A loop methionine offers its flexible, oily side chain beside a stretch of beta strands on our target, immunity protein 10 of a polymorphic toxin system from Pseudoxanthomonas winnipegensis. A 68-residue minibinder lays two helices across this surface.

Target sequence: MIYRFTAEVVSVEEDDDCVVVGLADDAAMPSRHLILQNAKAYDEQDRHLQMDHVHLEIGGGSESCYGGLEQVSLLGDVLALSLSAETRGRLGITEGIEILLATRDHRERLQQALEQICAAEKIPFIQSMPGDNAE

Starting binder: MTLEELEFIFAILIFSGVPISASYYREFQKAIASGMTAEEVLEELKEIAEENEDDFFEILIEVYEELQ

This is the structural model for those sequences.
């Protein structure tokens, strides 16, 4: 089973300590969503609590874990996440996450946040380049 | 208020673009990982908001009341 939805909402929030990406099918009554959070630096408490990797949350807020993100791709309007077998087990899914972005709102901020998260996790971020289809 | 309800409220705040939600979301996750009860988490978030002198805790309670 792949976790799939159309994101009508794209939210990217950043402060001195962390970045949070939120994608949801609806802002007021979300039924499917993805929240990614990464800290800009990890301290001893984070490592002790095993919070020293990206945090992933899906569903109605009941399924989450740290780590296990193996690849992110953003090709056109399709965002896809590849996950380790352990993380798929913890999230209750069997394949991965696939999100159709229904809006271009915050797209540059989303791309920048995903680049930051993937760089910190040392995983590939595969993305299409804008503007080459001017023909 | 349960931990599940708190998680849902945080999701709504993030999707609505509430600007201070990122750091509070991380504090919430730390509290859960440390084994706090919902009541202990609420007290921690309230203390942080009081130290920061922001409206986060009032906003959290407003959203909770709207969901009732």
């Amino acid at each position: 089973m792949i976790y799939r939805f159309t994101a009508e909402v794209v939210s990217v929030e950043e402060d001195d300590d962390c970045v949070v990406v939120g994608l949801a099918d609806d802002a007021a009554m979300p039924s499917r969503h993805l929240i990614l959070q990464n800290a800009k630096a990890y301290d001893e408490q984070d490592r002790h609590l095993q919070m020293d990797h990206v945090h992933l949350e899906i569903g109605g807020g009941s399924e989450s874990c740290y780590g296990g993100l193996e690849q992110v791709s953003l090709l056109g309007d399709v965002l896809a996440l590849s996950l380790s077998a352990e993380t798929r087990g913890r999230l209750g899914i069997t394949e991965g996450i696939e999100i159709l972005l229904a809006t271009r709102d915050h797209r540059e901020r989303l791309q920048q946040a995903l680049e930051q998260i993937c760089a910190a996790e040392k995983i590939p971020f595969i993305q299409s380049m804008p503007g080459d289809n001017a023909e | 208020m349960t931990l599940e309800e708190l998680e849902f409220i945080f999701a709504i705040l993030i999707f609505s673009g509430v600007p201070i939600s990122a750091s509070y979301y991380r504090e919430f996750q730390k509290a859960i990982a440390s084994g706090m009860t919902a009541e202990e988490v609420l007290e921690e978030l309230k203390e942080i908001a009081e130290e920061n002198e922001d409206d986060f805790f009032e906003i959290l309670i407003e959203v909770y009341e709207e969901l009732q």

All structures and binding outcomes here are computed, and none has been checked by experiment.

On binder helix 1, F8, I14 and F15 cover a patch that includes target V20, P30 and I35. On helix 2, Y25 hydrogen-bonds to target H55 and E57, R26 pairs with target D46, and K30 rests against that methionine, M51. Mutations are always in the binder, and each variant is compared with the parent, the best design so far.

## Variant 1: positions 7 and 33

Would E7I+A33Q help or hurt the interaction with the target?

Result: It is predicted to help, and this variant becomes the parent. On helix 2, Q33 keeps alanine's contacts with target L49 and M51, while its amide adds a hydrogen bond to the L49 backbone. On helix 1, I7 only grazes the target, but removes a negative charge near target E57. Either mutation could be responsible.

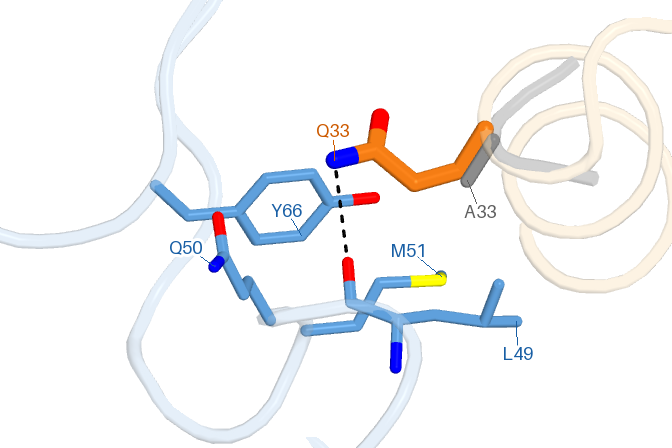
A33Q beside target L49 and M51, with the old side chain gray, the new one orange and target residues blue. Here and below, any dashes link polar atoms that lie close in one sampled model; a bond that most other predictions lack is treated as absent in the text.

## Variant 2: helices 2 and 4

Suppose I20F+K30R+Q33A+V63A were introduced. What would happen to binding?

Result: Little change is predicted, so the parent stays. R30 gains a salt bridge to target D46, while A33 gives up the hydrogen bond to target L49, and the effects may cancel. Binder positions 20 and 63 make no lasting contact before or after.

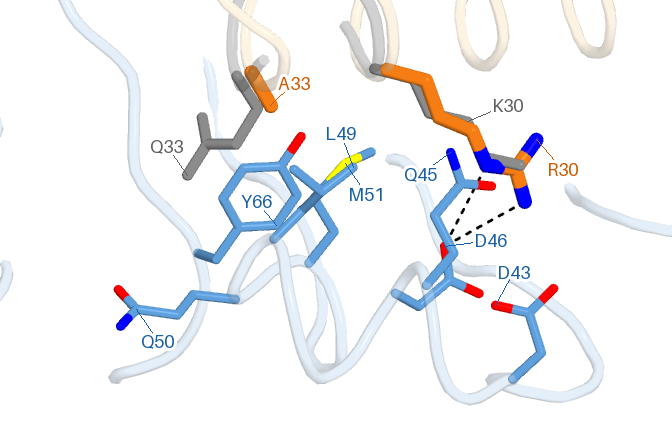
K30R and Q33A near target D46, L49 and M51.

## Variant 3: charged and polar replacements

Is binding better after K30R+S34E+N52R+V63Q, or not?

Result: Better, by prediction, and all four mutations pass into the new parent. Where lysine lay against target M51, R30 also reaches L49 and forms a salt bridge with D46, this time with binder Q33 retained. Serine hardly reached the target, but the longer E34 hydrogen-bonds to target Q45 and leans on L49. These helix 2 mutations are the likelier contributors, since binder positions 52 and 63 stay off the interface.

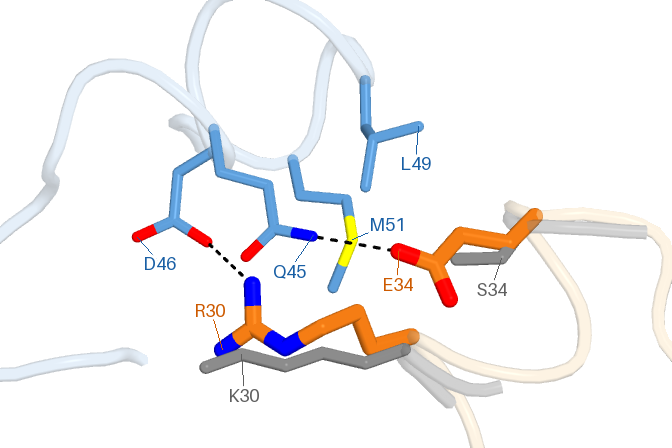
K30R and S34E with target Q45, D46, L49 and M51.

## Variant 4: positions 11, 22, 25 and 26

Does A11V+A22E+Y25F+R26Y make the binder hold the target better?

Result: No, predicted binding is far worse, and no reliable bound arrangement emerges. Phenylalanine lacks the hydroxyl of Y25, tyrosine lacks the charge of R26, and E22 would put an acid near target E13. Without a dependable structure, these remain suspicions.

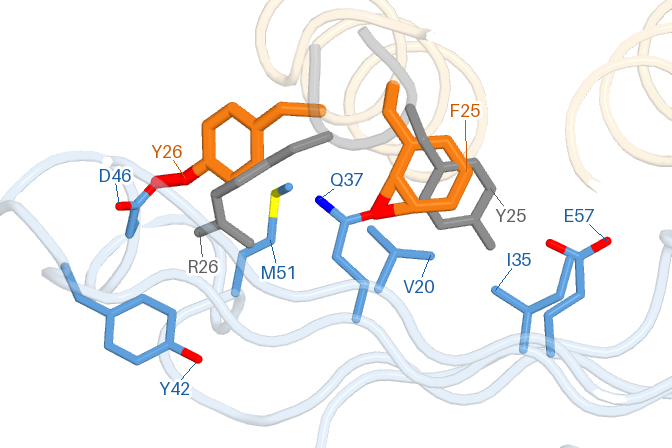
R26Y and Y25F among target Q37, D46 and E57.

## Variant 5: two isoleucines

What is I14V+I20G likely to do to binding?

Result: Likely nothing, the prediction says, and the parent is kept. On helix 1, V14 loses touch with target I35 but retains V20 and its own backbone hydrogen bond to target S11. A slightly smaller branched side chain seems sufficient here. Binder position 20 remains out of contact.

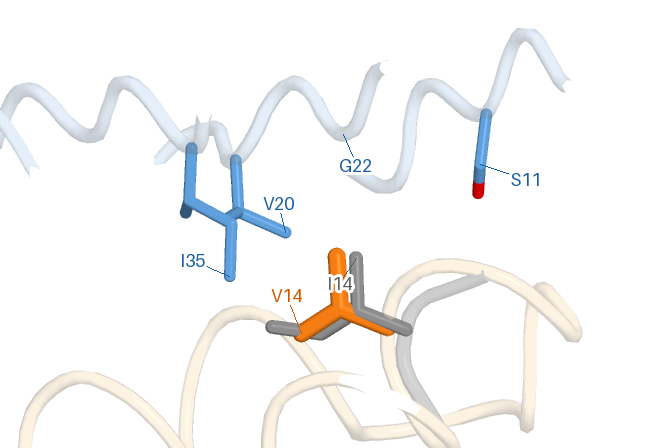
I14V beside target S11, V20 and I35.

## Variant 6: positions 11, 14, 26 and 34

Would A11L+I14A+R26A+E34D help or hurt?

Result: It is predicted to hurt badly, and the binder cannot be placed with confidence. The alanines remove most of the side chains that met target V20 and I35 (from I14) and target Q37 and D46 (from R26). That is a plausible cost, though the other mutations may share the blame.

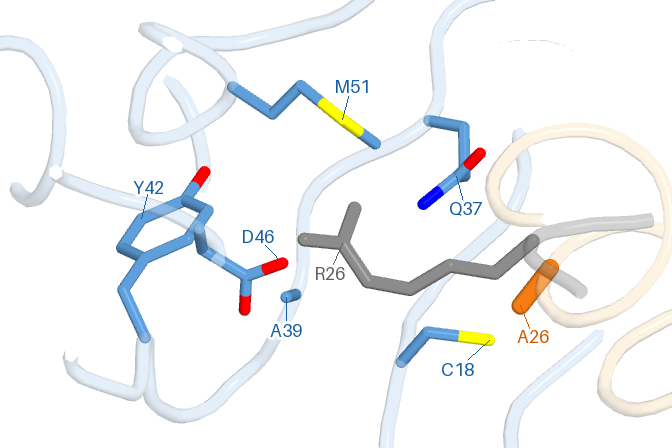
R26A with target C18, Q37 and D46.

## Variant 7: positions 8 and 26

Suppose the binder carried F8E+R26V. How would binding respond?

Result: It is expected to weaken greatly. E8 loses the contact that phenylalanine made with target P30. V26 still touches target C18 and Q37, but a short hydrocarbon cannot reproduce arginine's hydrogen bonds or its salt bridge to target D46. Binder S23 also lets go of target D15.

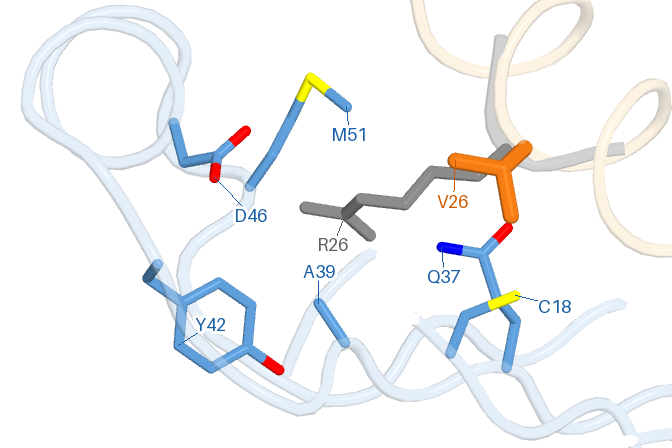
R26V near target C18, Q37 and D46.

## Variant 8: four modest substitutions

Is binding better after I7V+A22V+Y25F+E34D?

Result: No, it is modelled as worse. F25 preserves the ring's packing but loses the hydrogen bonds to target H55 and E57. The shorter D34 no longer bonds to target Q45, V7 leaves target S62, and V22 trades target V20 for D15. Chemically similar replacements can still lack the reach or polar group that a contact requires.

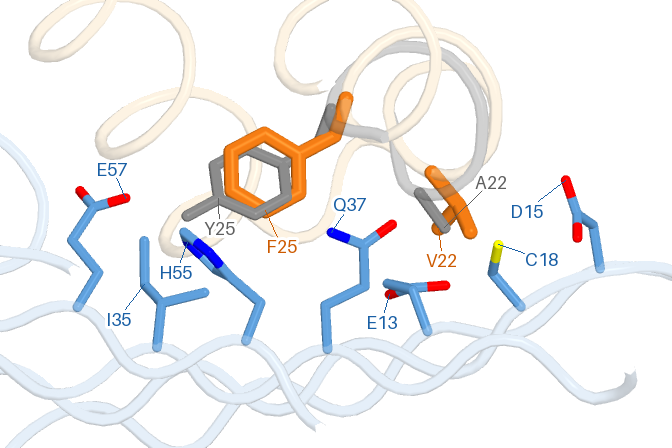
Y25F and A22V with target E13, D15, H55 and E57.

## Variant 9: along helix 2

Does Y25W+R26Y+R30E+E34R strengthen binding?

Result: No, computed binding falls sharply. Y26 hydrogen-bonds to target D46, but the arginine salt bridges to that acid are gone. W25 lies against the target strands without tyrosine's hydrogen bonds, and R34 drops the bond to target Q45. Aromatic bulk apparently does not make up for this polar network.

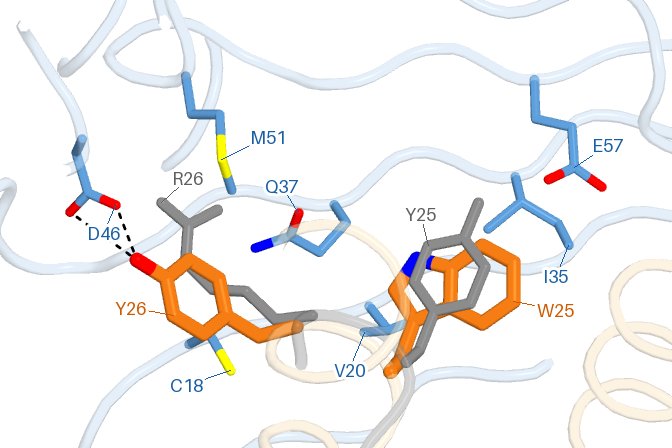
R26Y and Y25W among target I35, Q37, D46 and E57.

## Variant 10: positions 7, 23, 26 and 30

What is I7A+S23L+R26H+R30F likely to do?

Result: Likely diminish binding, by a large predicted margin. H26 only brushes arginine's former partners, and F30 lies against target Q45, L49 and M51 with no charge to offer D46. L23 keeps the backbone hydrogen bond to target D15 but loses the side-chain one, and A7 withdraws from target S62.

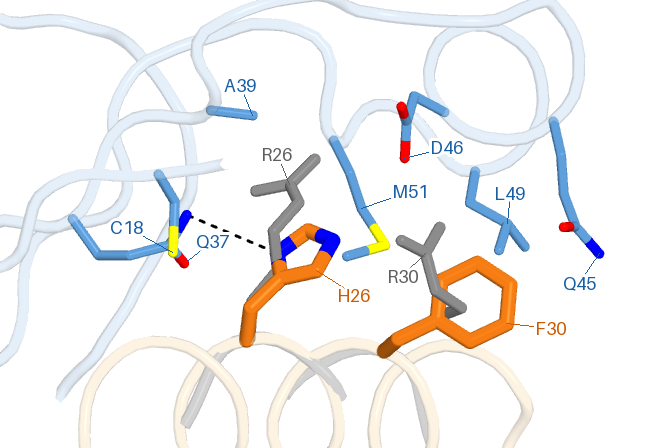
R26H and R30F near target Q37, D46, L49 and M51.

## Variant 11: positions 22 and 25

Would A22L+Y25H help or hurt the interaction?

Result: Hurt, and severely in the prediction. L22 touches more of the target strands than alanine did, yet its neighbor S23 loses its hydrogen bonds to target D15, which suggests crowding. H25 bonds to target Q37 but abandons I35, H55 and E57. More contact at one position need not mean a better interface.

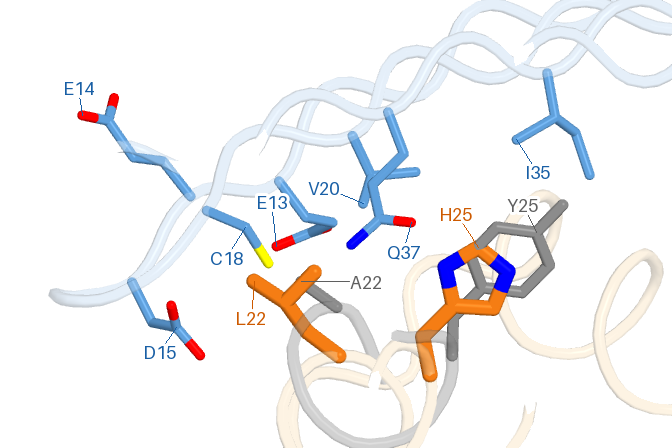
A22L and Y25H with target E13, D15, V20 and Q37.

## Variant 12: neighboring pairs

Suppose I7E+F8I+Y25E+R26K were introduced. What would follow?

Result: Modelled binding becomes much weaker, with no trustworthy complex to inspect. E25 would put an acid where tyrosine bonded to target E57, so repulsion is a reasonable guess, but no contacts are available to confirm it.

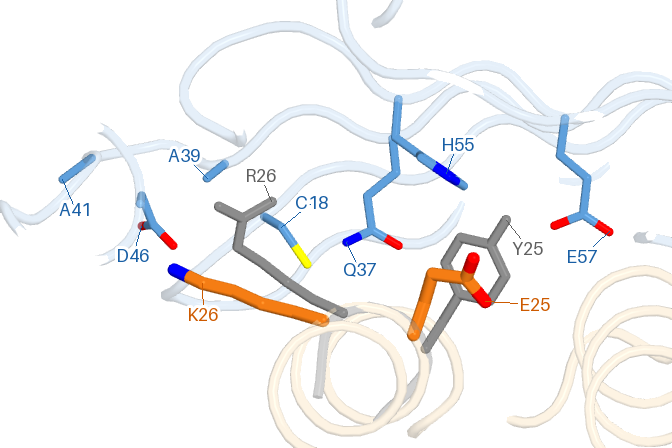
R26K and Y25E near target D46, H55 and E57.

## Variant 13: charges on helix 1

Is binding better after I7R+A11E, or not?

Result: It is predicted to be far worse. R7 gains a salt bridge to target E57, but E11 replaces a small, scarcely contacting alanine with a negative charge close to that same acid. Binder Y25 also loses its hold on target H55. Repulsion and this disturbance probably outweigh the new pairing.

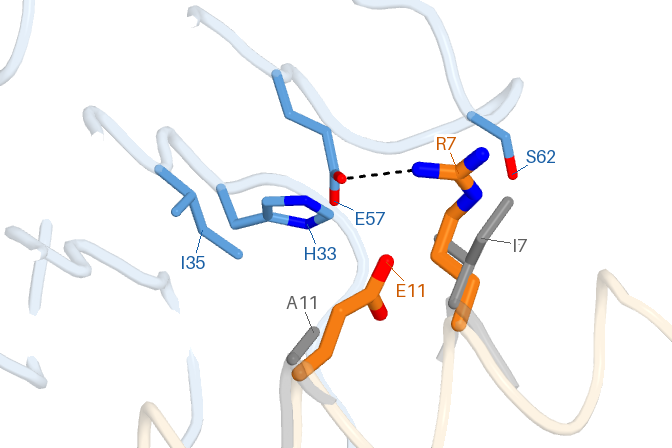
I7R and A11E beside target H33, E57 and S62.

## Variant 14: positions 7, 29, 33 and 44

Does I7A+Q29R+Q33A+E44K make the binder bind better?

Result: No, predicted binding declines. R29 exchanges glutamine's hydrogen bond to target H55 for one to S64 and a salt bridge to E57. Meanwhile A7 leaves the interface, A33 loses the bond to target L49, and binder R26 sheds its hydrogen bonds. K44, on helix 3, makes no steady contact. The losses may dominate, so R29 cannot be judged alone.

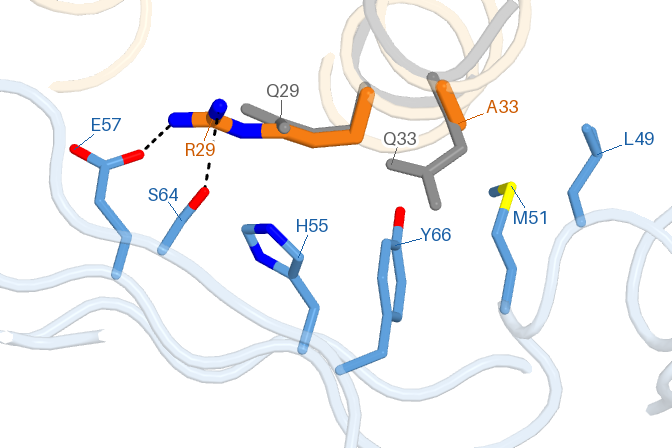
Q29R and Q33A with target L49, H55, E57 and S64.

## Variant 15: two aromatic positions

What is F8L+Y25N likely to do to binding?

Result: The expectation is a steep drop. L8 scarcely reaches target P30. N25 hydrogen-bonds to target Q37 but gives up tyrosine's packing and its bonds to target H55 and E57. Both replacements seem too small to cover what the rings covered.

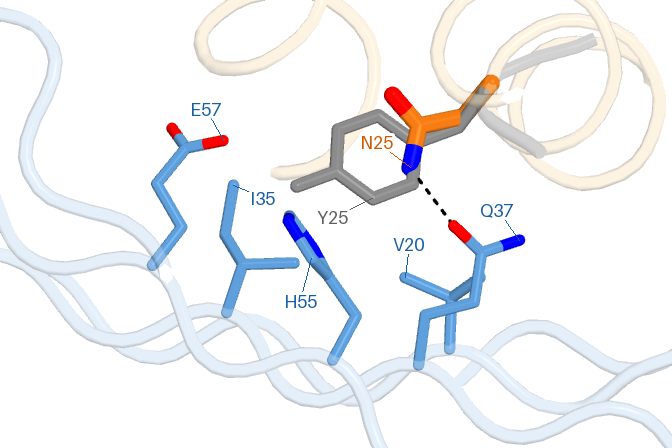
Y25N among target I35, Q37, H55 and E57.

## Variant 16: two arginines

Would R26I+R30E help or hurt?

Result: It hurts predicted binding a great deal. I26 keeps contact with target C18 and Q37, and E30 with target M51, but neither pairs with target D46. That aspartate now faces another acid where it had positive partners, a likely cause. Binder S23 also detaches from target D15.

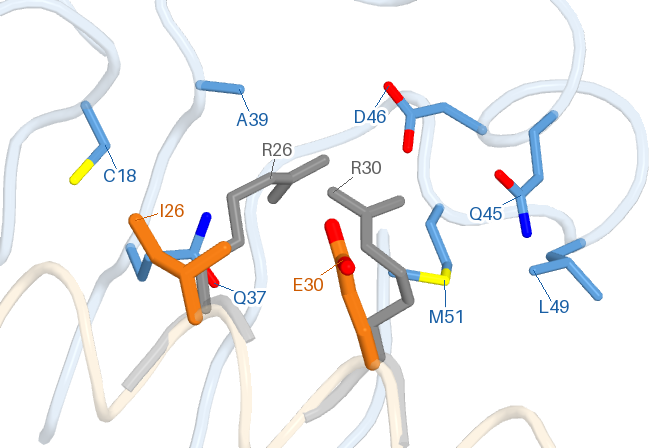
R26I and R30E around target Q37, D46 and M51.

## Variant 17: positions 25 and 26

Suppose Y25R+R26K were made. What would happen to binding?

Result: It is predicted to weaken markedly, even though R25 forms a salt bridge with target E57 and K26 keeps the one with target D46. R25 loses target H55, and K26 loses target C18, Q37 and M51. Matching charges appears insufficient without the shape and hydrogen bonding of the parent's side chains.

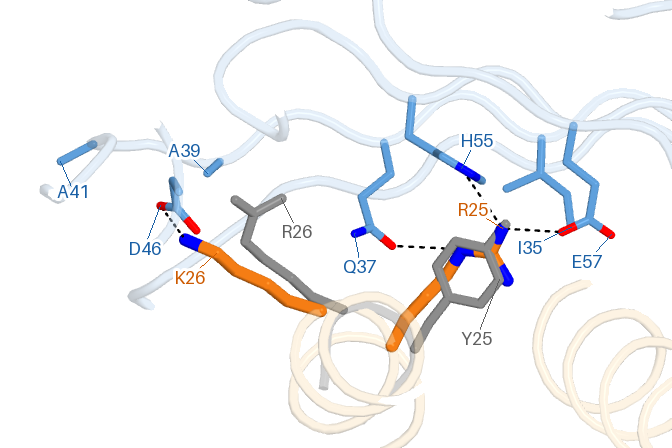
Y25R and R26K with target Q37, D46, H55 and E57.

## Variant 18: the loop and helix 2

Is binding better after V18I+R30K?

Result: No, it is computed to be worse. In the binder's loop, isoleucine skims target E13 just as valine did. K30 keeps the salt bridge to target D46 and the contact with M51, but loses L49. Arginine's longer, broader side chain may explain the difference, although V18I is not ruled out.

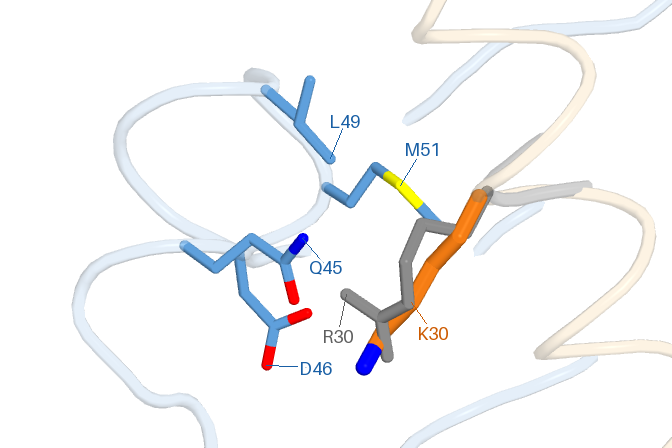
R30K beside target D46, L49 and M51.

## Variant 19: positions 33 and 34

Does Q33A+E34S improve binding?

Result: No, predicted binding is worse with these starting residues restored. A33 still touches target L49 and M51 but cannot bond to the L49 backbone, while S34 loses target Q45 and hardly meets L49. The parent's pair evidently contributes, though the share of each is unresolved.

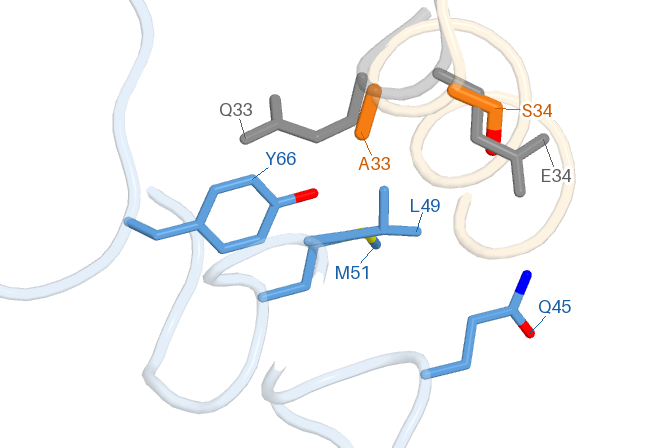
Q33A and E34S near target Q45, L49 and M51.

## What does this target want?

The best design is variant 3, which carries E7I+K30R+A33Q+S34E+N52R+V63Q. Its interface is confidently modelled, and it is predicted to bind far better than the start.

Final binder: MTLEELIFIFAILIFSGVPISASYYREFQRAIQEGMTAEEVLEELKEIAEEREDDFFEILIEQYEELQ

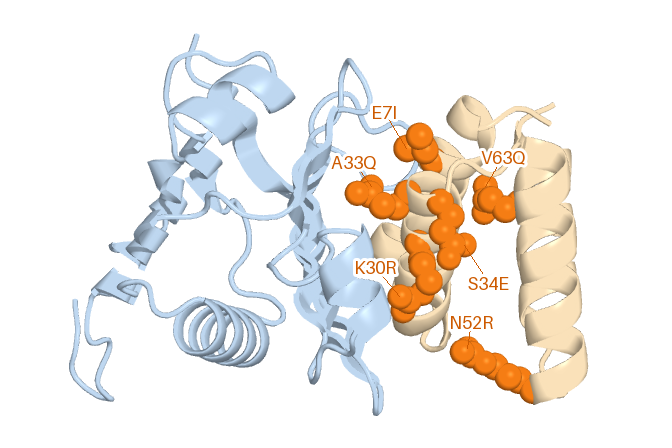
The whole final complex, with the target pale blue, the binder pale orange and side chains that differ from the start as orange spheres.

On helix 1, the predictions favor a hydrophobic face: F8 against target P30, F15 across target G22, A24, H33 and I35, and isoleucine or valine at position 14 against target V20. The best design also has isoleucine at 7 and a small, neutral alanine at 11.

On helix 2, they favor tyrosine at 25, which combines ring packing with hydrogen bonds to target H55 and E57, and arginines at 26 and 30, which pair with target D46 while packing around it. Every variant that replaces binder Y25 or R26 fares worse, although none changes either alone. Small A22 and S23 suit the approach to target E13 and D15, and the longer, polar Q33 and E34 extend the interface to target L49 and Q45.

The predictions argue against placing acids near target D46 or E57, enlarging binder position 22, shrinking the aromatic side chains at 8 and 25, and assuming that lysine can stand in for arginine. They favor side chains that supply packing and a well-placed polar group together.